Shaping a nanobody against a Mut7-C RNase domain protein

The target is a bacterial Mut7-C RNase domain-containing protein, possibly just one domain of it. Its sequence is: MGDETDSPRFFCDAMLGGLARWLRAAGYDALYEYGIDDGELVRRAAAEGRTILSCDGPLFERNVIRSGQVRSLYVPQQSAKHDQLAFVLRELKLPLRSSRCMACGGELAELPRHAVLGEAPPLAFRHCERFWRCARCGKLLWRGTHWQKITRRLAELALSAGED

The site combines a helical stretch of the target, from Trp147 to Leu159, with the strand residue Trp132 and loops that include Leu96 to Ser98, Arg130, Arg143 and Ser160 to Glu163.

The binder is a nanobody, numbered sequentially rather than by an antibody scheme. It starts as: EVQVVESGGGLVQPGGSLRLSCAASGFPSTSEKPYMGWYRQAPGNQHERVAIIFGDGDTKYPDSVKGRFTISRDNAKNTGYLQMNSLKSEDTAVYYCAAVQIILSPDVYWGQGTQVTVSS

Predicted starting complex, target first:
Amino acid sequence: MGDETDSPRFFCDAMLGGLARWLRAAGYDALYEYGIDDGELVRRAAAEGRTILSCDGPLFERNVIRSGQVRSLYVPQQSAKHDQLAFVLRELKLPLRSSRCMACGGELAELPRHAVLGEAPPLAFRHCERFWRCARCGKLLWRGTHWQKITRRLAELALSAGED
Amino acid sequence: EVQVVESGGGLVQPGGSLRLSCAASGFPSTSEKPYMGWYRQAPGNQHERVAIIFGDGDTKYPDSVKGRFTISRDNAKNTGYLQMNSLKSEDTAVYYCAAVQIILSPDVYWGQGTQVTVSS
Repeated sequence: MGDETDSPRFFCDAMLGGLARWLRAAGYDALYEYGIDDGELVRRAAAEGRTILSCDGPLFERNVIRSGQVRSLYVPQQSAKHDQLAFVLRELKLPLRSSRCMACGGELAELPRHAVLGEAPPLAFRHCERFWRCARCGKLLWRGTHWQKITRRLAELALSAGED
Repeated sequence: EVQVVESGGGLVQPGGSLRLSCAASGFPSTSEKPYMGWYRQAPGNQHERVAIIFGDGDTKYPDSVKGRFTISRDNAKNTGYLQMNSLKSEDTAVYYCAAVQIILSPDVYWGQGTQVTVSS
């Protein structure tokens, strides 16, 4: 499903850091910066071709957003962050994709276990079979127990999706 | 490569039982077991999810089948099962198994379906 041209990139406003993390888990390049002001958000989104995600109504009154020069989507307030993920995926008709770096949204490259010996924390190395390196921020990643809730939610979305 | 094949469908009288099997093959060996779900579609209806089993073994069911249907899996055989008890005519449908190993890919693999008919 999809190539680079079918994979939009996002910039989440200051209130949507949780959604940014969920979008990365769902396979999308989503930026978030704590404390970024609306003007800078719009400028950077325009420069990088990113779709703005925001729950801030006044942001959508800006001329460049109203005209469609900068793509955007209003994300309604929700009680749980994964509900916003489902909304975005449904509204934009986006499939789930292989997860990206949870820290920055960069692409992940898998590493063989021998290449991470000595870098990976001993417990992670002992209990995890697979490791990845983020091509953007350089972090070493693995699927520890904290991933159980993430993978469960992604599987629910995958098994609930589509016309089947 | 990856294949999902259902079996065990058939004709059964109301109140009877059936056990469906879902044989999944071609998934790479990893510590994450595939997530599996059972779905059904009666003529003219959309797919209805009737059971999910997660990698940790937790399960979910809609109210329409809760207490009557049980999903399980045999990890050694990469096979999932749907035990269907106290069957009703409303359970008549084509039943589909779906599987995904989300850590590797969000792609969902579907079987071809197996017919279950509940009729006197």

All structures here are computed, and every verdict on binding comes from a prediction about the interface, not from a measurement. Each mutant is built on the running best and compared with it. At first that is the starting design, which the model cannot place on the target with confidence.

Problem: What does Asp56→Thr/Pro106→Leu, in the binder's CDR2 and CDR3, do for the design?

Solution: The mutant is less likely to bind, by the model. It gives up a negative charge and a backbone-restraining proline, but neither version has a reliable placement, so contacts cannot say why.

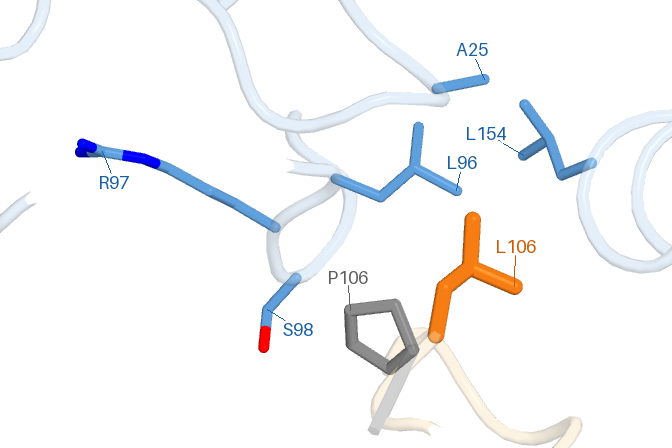
Pro106→Leu is shown with the old side chain in gray, the new one in orange, and target residues including Leu96, Arg97 and Ser98 in blue. In every panel, a dashed line is a polar contact in that particular model; the description keeps to bonds found in a majority of the models.

Problem: How does Ile102→Phe/Ile103→Leu, which reshapes two hydrophobic neighbors in CDR3, fare?

Solution: The calculation disfavors it. The binding mode stays uncertain, and the effects of the two substitutions cannot be separated.

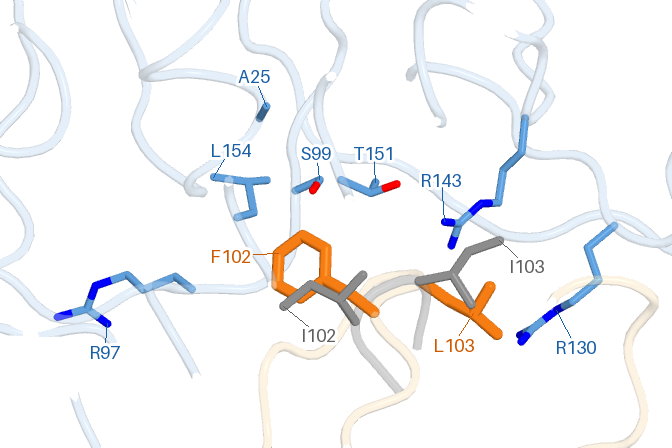
Ile102→Phe/Ile103→Leu appears with target residues including Arg130, Arg143, Thr151 and Leu154.

Problem: What happens when Phe54→Gln/Leu104→Asp puts polar side chains into CDR2 and CDR3?

Solution: The pair is expected to reduce affinity. Losing two hydrophobic groups may matter, though there is no trustworthy complex to confirm it.

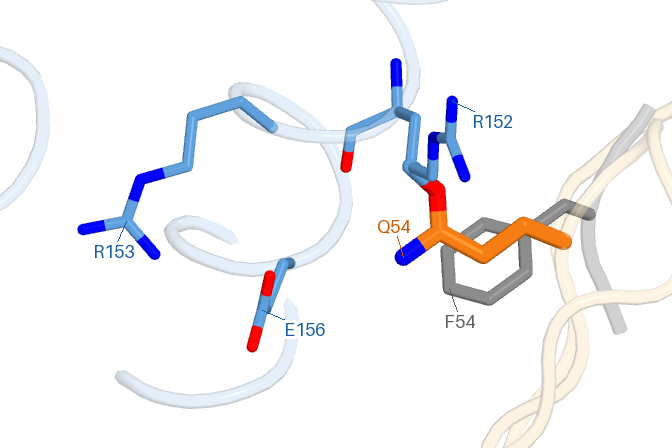
Phe54→Gln is drawn with target Arg152, Arg153 and Glu156.

Problem: What about Phe54→Asp alone, trading a CDR2 ring for a short acid?

Solution: It is computed to be unfavorable. Aspartate seems to suit this position less than phenylalanine, but the binder still has no settled position from which to read a cause.

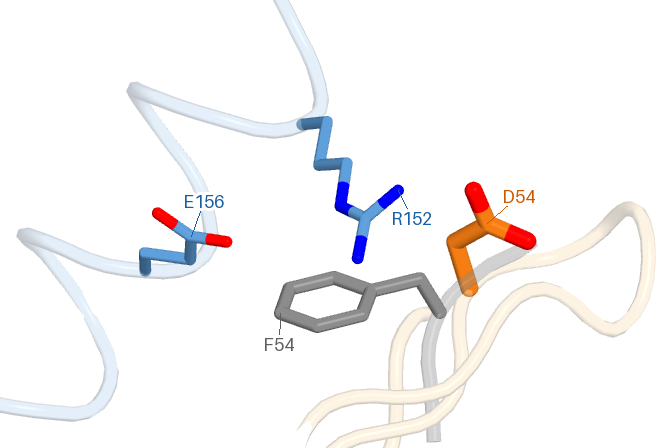
Phe54→Asp is drawn with target Arg152 and Glu156.

Problem: How does the design respond to Gln101→Glu in CDR3?

Solution: The modelled interaction gets weaker. The side chains are similar in shape, which points to the added negative charge, although no dependable contacts support that inference.

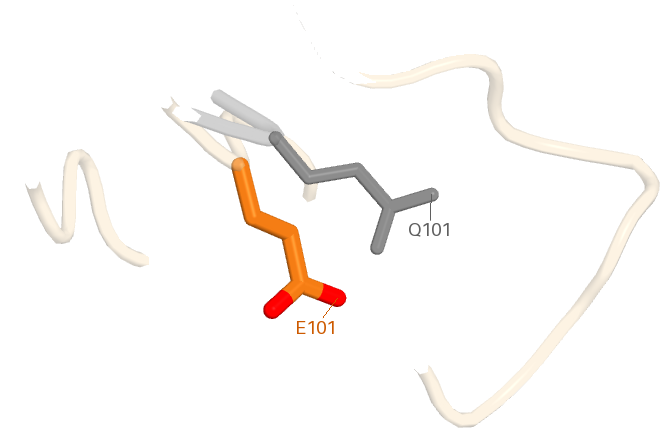
Gln101→Glu is shown with no target residue near enough to draw.

Problem: What follows from Glu32→Asn/Val100→Met, removing a CDR1 charge and lengthening a CDR3 side chain?

Solution: The model rates this mutant less likely to bind. Its placement is too uncertain to offer an explanation, and the starting design remains the running best.

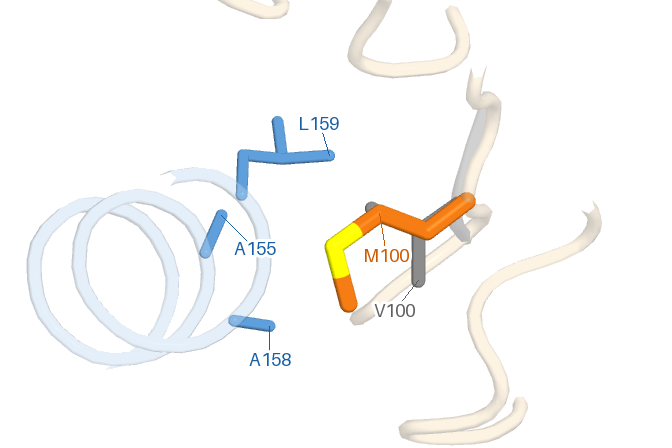
Val100→Met appears with target Ala155, Ala158 and Leu159.

Problem: What does Tyr35→His/Phe54→Tyr, altering one ring in CDR1 and another in CDR2, do?

Solution: It is strongly favored by the calculation and becomes the running best. The previously unplaced binder now sits confidently against the target helix. His35 rests on target Ala155, while Tyr54 lies against target Arg152, Ala155 and Glu156 and hydrogen-bonds to that glutamate.

Tyrosine keeps a ring that can cover alanine and the carbon stems of charged side chains, and adds a hydroxyl for the acid. The smaller histidine may also let the helix come closer. Since the substitutions arrive together, neither can take the credit alone.

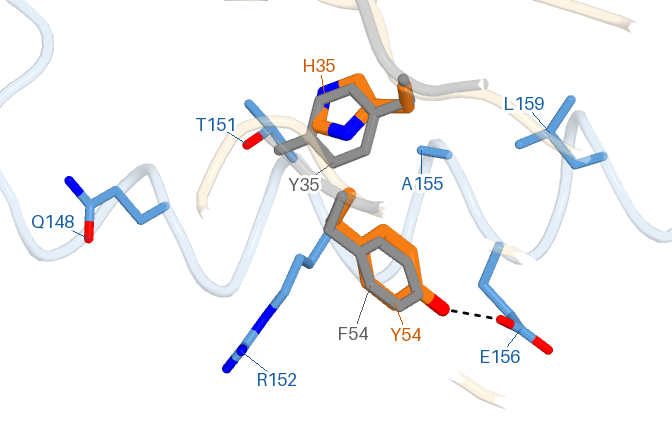
Tyr35→His/Phe54→Tyr is shown with target residues including Arg152, Ala155 and Glu156.

Problem: How does Ile103→Phe/Pro106→Ile, adding hydrophobic bulk to CDR3, compare?

Solution: It is expected to reduce affinity sharply. In the running best, Ile103 contacts target Trp132 and Arg143, and Pro106 nestles against target Leu96 and Arg97. The mutant no longer docks reliably, perhaps because the ring crowds its neighbors or the loop needs proline's restraint.

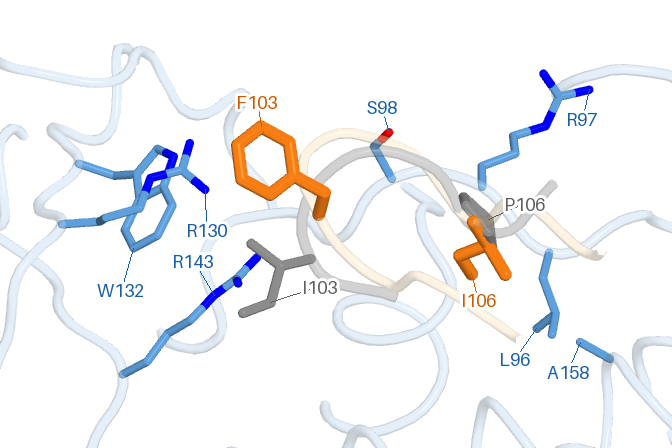
Ile103→Phe/Pro106→Ile appears with target residues including Leu96, Arg97, Trp132 and Arg143.

Problem: What comes of Glu32→Ile/Gln101→Glu, which takes an acid from CDR1 and adds one to CDR3?

Solution: The modelled interaction gets much weaker. Glu32 only grazes target Thr151, and Gln101 has no consistent partner on the target, yet changing them leaves the binder without a clear placement. Direct contacts do not explain this, although Gln101→Glu is also disfavored alone in the starting design.

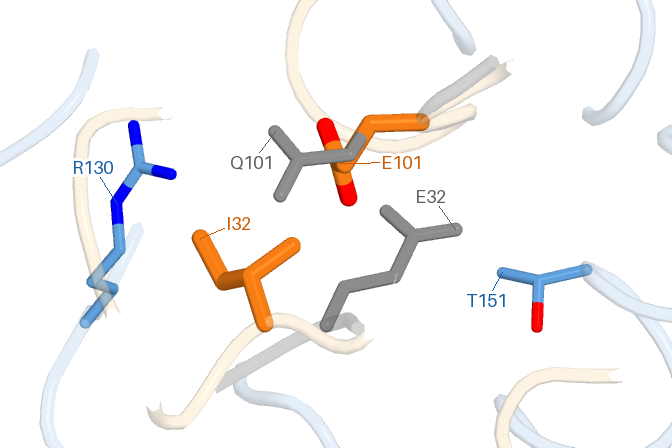
Glu32→Ile/Gln101→Glu is drawn with target Arg130 and Thr151.

Problem: What is the effect of His35→Ala/Ile102→Leu, in CDR1 and CDR3?

Solution: The pair is computed to be unfavorable. Leu102 keeps isoleucine's contacts with target Thr151, Leu154 and Ala155. Where His35 rested on target Ala155, however, Ala35 merely brushes that residue and target Leu159.

Elsewhere, binder Trp110 gains contact with target Gly162, but binder Arg49 loses its hydrogen bond to target Ser160, and binder Leu104 loses its backbone hydrogen bond to target Ser98 and its contact with target Arg130. A gap at position 35 is one plausible cause, a subtly displaced CDR3 another.

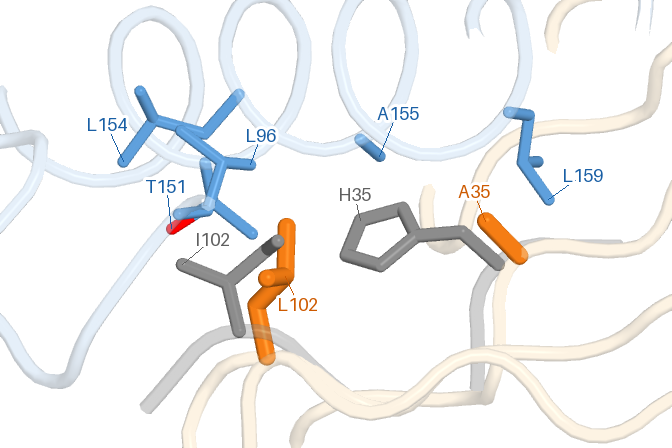
His35→Ala/Ile102→Leu is shown with target residues including Thr151, Leu154, Ala155 and Leu159.

Problem: How does Ile103→Leu/Ser105→Arg, moving a branch point and adding a positive charge in CDR3, turn out?

Solution: This mutant is more likely to bind, by the model, and both substitutions are carried forward. Ile103 lay against target Trp132 and Arg143, whereas Leu103 meets target Arg143, Trp147 and Thr151. Arg105, like the serine before it, only skims target Ser98. Leucine's reach toward the helix may help, but a contribution from arginine cannot be excluded.

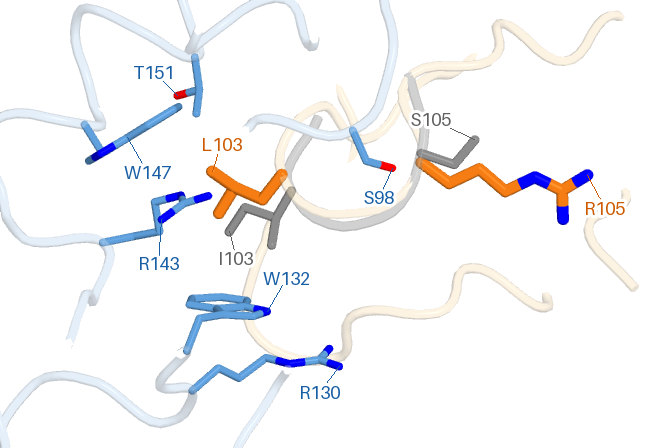
Ile103→Leu/Ser105→Arg appears with target residues including Ser98, Trp132, Arg143, Trp147 and Thr151.

Problem: What happens with Met36→Trp/Pro106→Trp, placing large rings in CDR1 and CDR3?

Solution: The calculation strongly disfavors it. Met36 had only glancing contact with target Leu159, while Pro106 fitted against target Leu96 and Arg97. With both tryptophans, the model finds no convincing complex. Either ring might be too bulky, for the interface or for the nanobody's own fold.

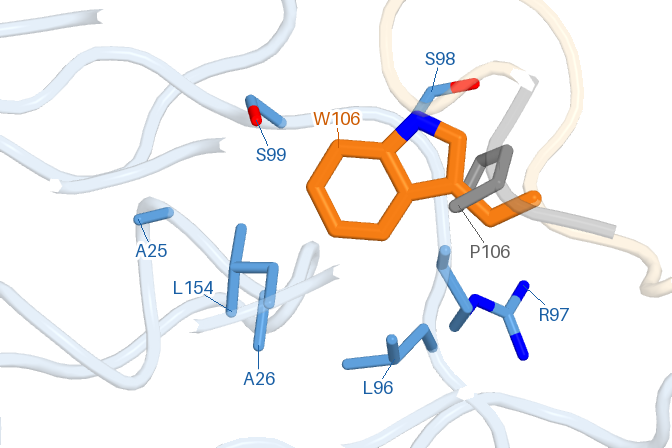
Pro106→Trp is drawn with target residues including Leu96, Arg97, Ser98 and Leu154.

Problem: What does Ile52→Val, trimming one carbon from CDR2, do?

Solution: It is expected to enhance affinity and joins the running best. Both side chains contact target Leu159. Binder Arg49 now hydrogen-bonds to the backbone of target Leu159 instead of to Ser160, and binder Pro106 gains contact with target Ser98. The smaller side chain may let the binder settle differently while keeping its hydrophobic partner.

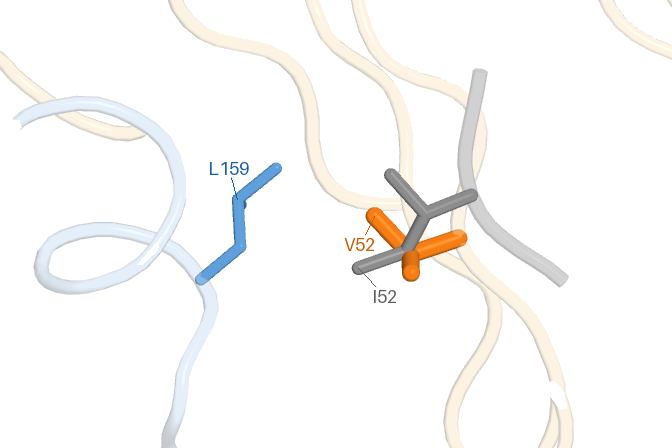
Ile52→Val is shown beside target Leu159.

Problem: How does the design take Ile102→Trp/Pro106→Trp, both in CDR3?

Solution: Binding becomes far less likely, by the model. The binder shifts on the target. Ile102 sat against target Thr151, Leu154 and Ala155, but Trp102 goes to target Trp132 and Trp147. Trp106 keeps target Leu96, leaves Arg97 and Ser98, and takes over the vacated helix patch along with Ala158.

Binder Tyr54 regains a hydrogen bond to target Glu156, and binder Trp110 reaches target Gly162. Against that, binder Arg49 and Val52 lose their hold on target Leu159, and binder Leu104 loses its backbone bond to target Ser98. The new contacts apparently cannot repay the disruption.

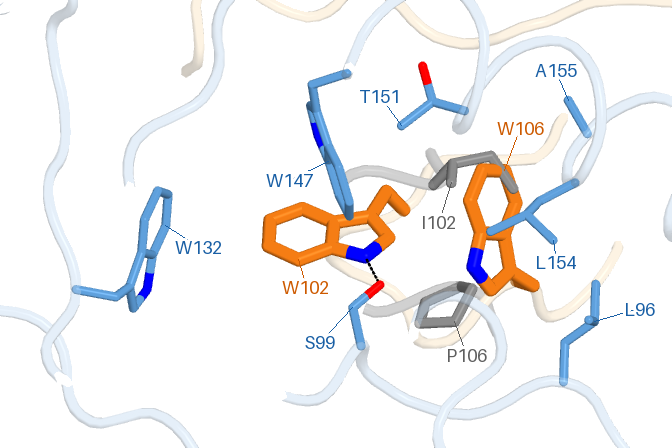
Ile102→Trp/Pro106→Trp appears with target residues including Leu96, Trp132, Trp147 and Leu154.

Problem: What results from Tyr54→Asn/Ile102→Val, shrinking side chains in CDR2 and CDR3?

Solution: The pair is computed to be highly unfavorable. Tyr54 covered target Arg152, Ala155 and Glu156, and Ile102 covered target Thr151, Leu154 and Ala155. The mutant cannot be placed with confidence, plausibly because two supports on the same helix shrink at once.

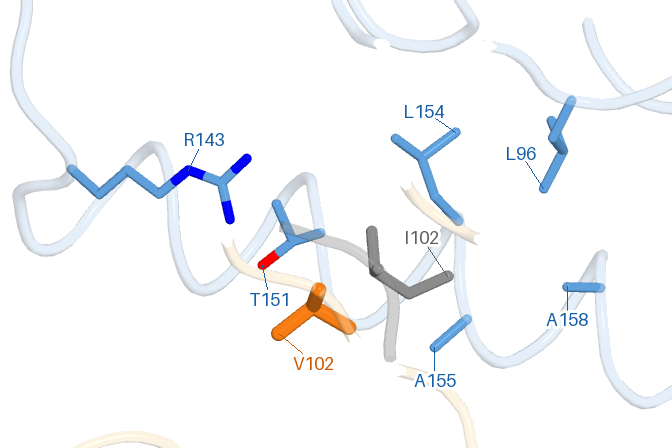
Ile102→Val is drawn with target residues including Thr151, Leu154 and Ala155.

Problem: What does Pro106→Ile in CDR3 do by itself?

Solution: The modelled interaction gets much weaker. Proline contacted target Leu96, Arg97 and Ser98, whereas isoleucine touches target Leu96 and Leu154. Binder Tyr39 gains contact with target Leu159, but binder Arg49 and Val52 lose their links to it. Binder Leu104 gains a backbone hydrogen bond with target Ser99 and parts from target Arg130. Hydrophobicity alone seems insufficient here, and proline's compact ring probably sets the loop's shape.

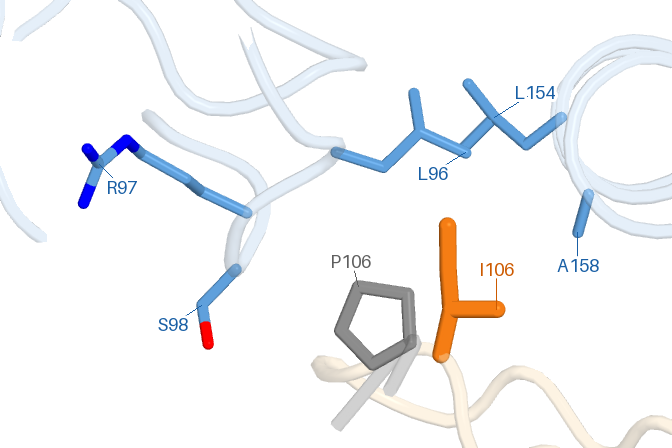
Pro106→Ile is shown with target residues including Leu96, Arg97, Ser98 and Leu154.

The best design overall carries Tyr35→His/Ile52→Val/Phe54→Tyr/Ile103→Leu/Ser105→Arg. It has a confidently predicted interface and is far more likely to bind than the start, by the model. Its sequence is: EVQVVESGGGLVQPGGSLRLSCAASGFPSTSEKPHMGWYRQAPGNQHERVAVIYGDGDTKYPDSVKGRFTISRDNAKNTGYLQMNSLKSEDTAVYYCAAVQILLRPDVYWGQGTQVTVSS

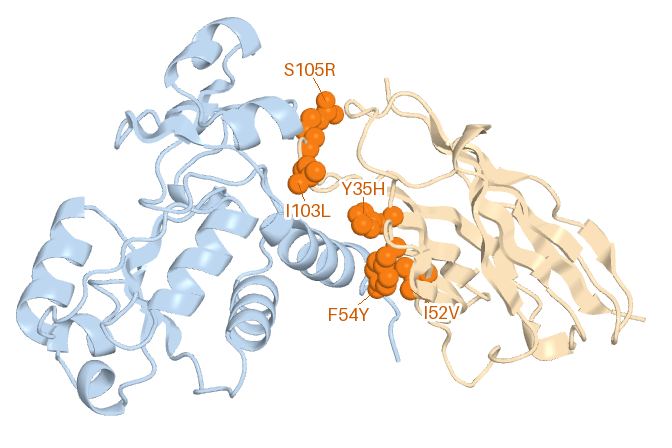
The whole final complex shows the target in pale blue, the binder in pale orange, and side chains that differ from the start as orange spheres.

Against this target, the predictions favor close, mostly hydrophobic coverage of the helix. Binder His35 and Tyr54, favored as a pair, put rings against target Ala155. Medium-sized aliphatic side chains fill in around them: binder Ile102 on target Thr151, Leu154 and Ala155, binder Val108 on target Ala158, and binder Val52 and Val100 on target Leu159. At position 52, valine is preferred to isoleucine.

Polar contacts border this patch in the model, though their individual worth is untested. Binder Asp56 and Asp58 form salt bridges with target Arg152, and binder Lys60 pairs with target Glu156 despite lying near that arginine. In the binder's framework, Tyr39 and Arg49 hydrogen-bond to the backbone of target Leu159, and Arg49 also engages target Gly162 and Glu163.

For the target's loops, the predictions favor a CDR3 with Leu103 against target Arg143, Leu104 against target Arg130 and Trp132 with a backbone bond to Ser98, and proline at 106. They disfavor isoleucine at 106 and, in the starting design, an acid at 54 or 101. On the less direct evidence of paired substitutions, they also argue against large aromatics at 102, 103 or 106 and against shrinking His35, Tyr54 or Ile102.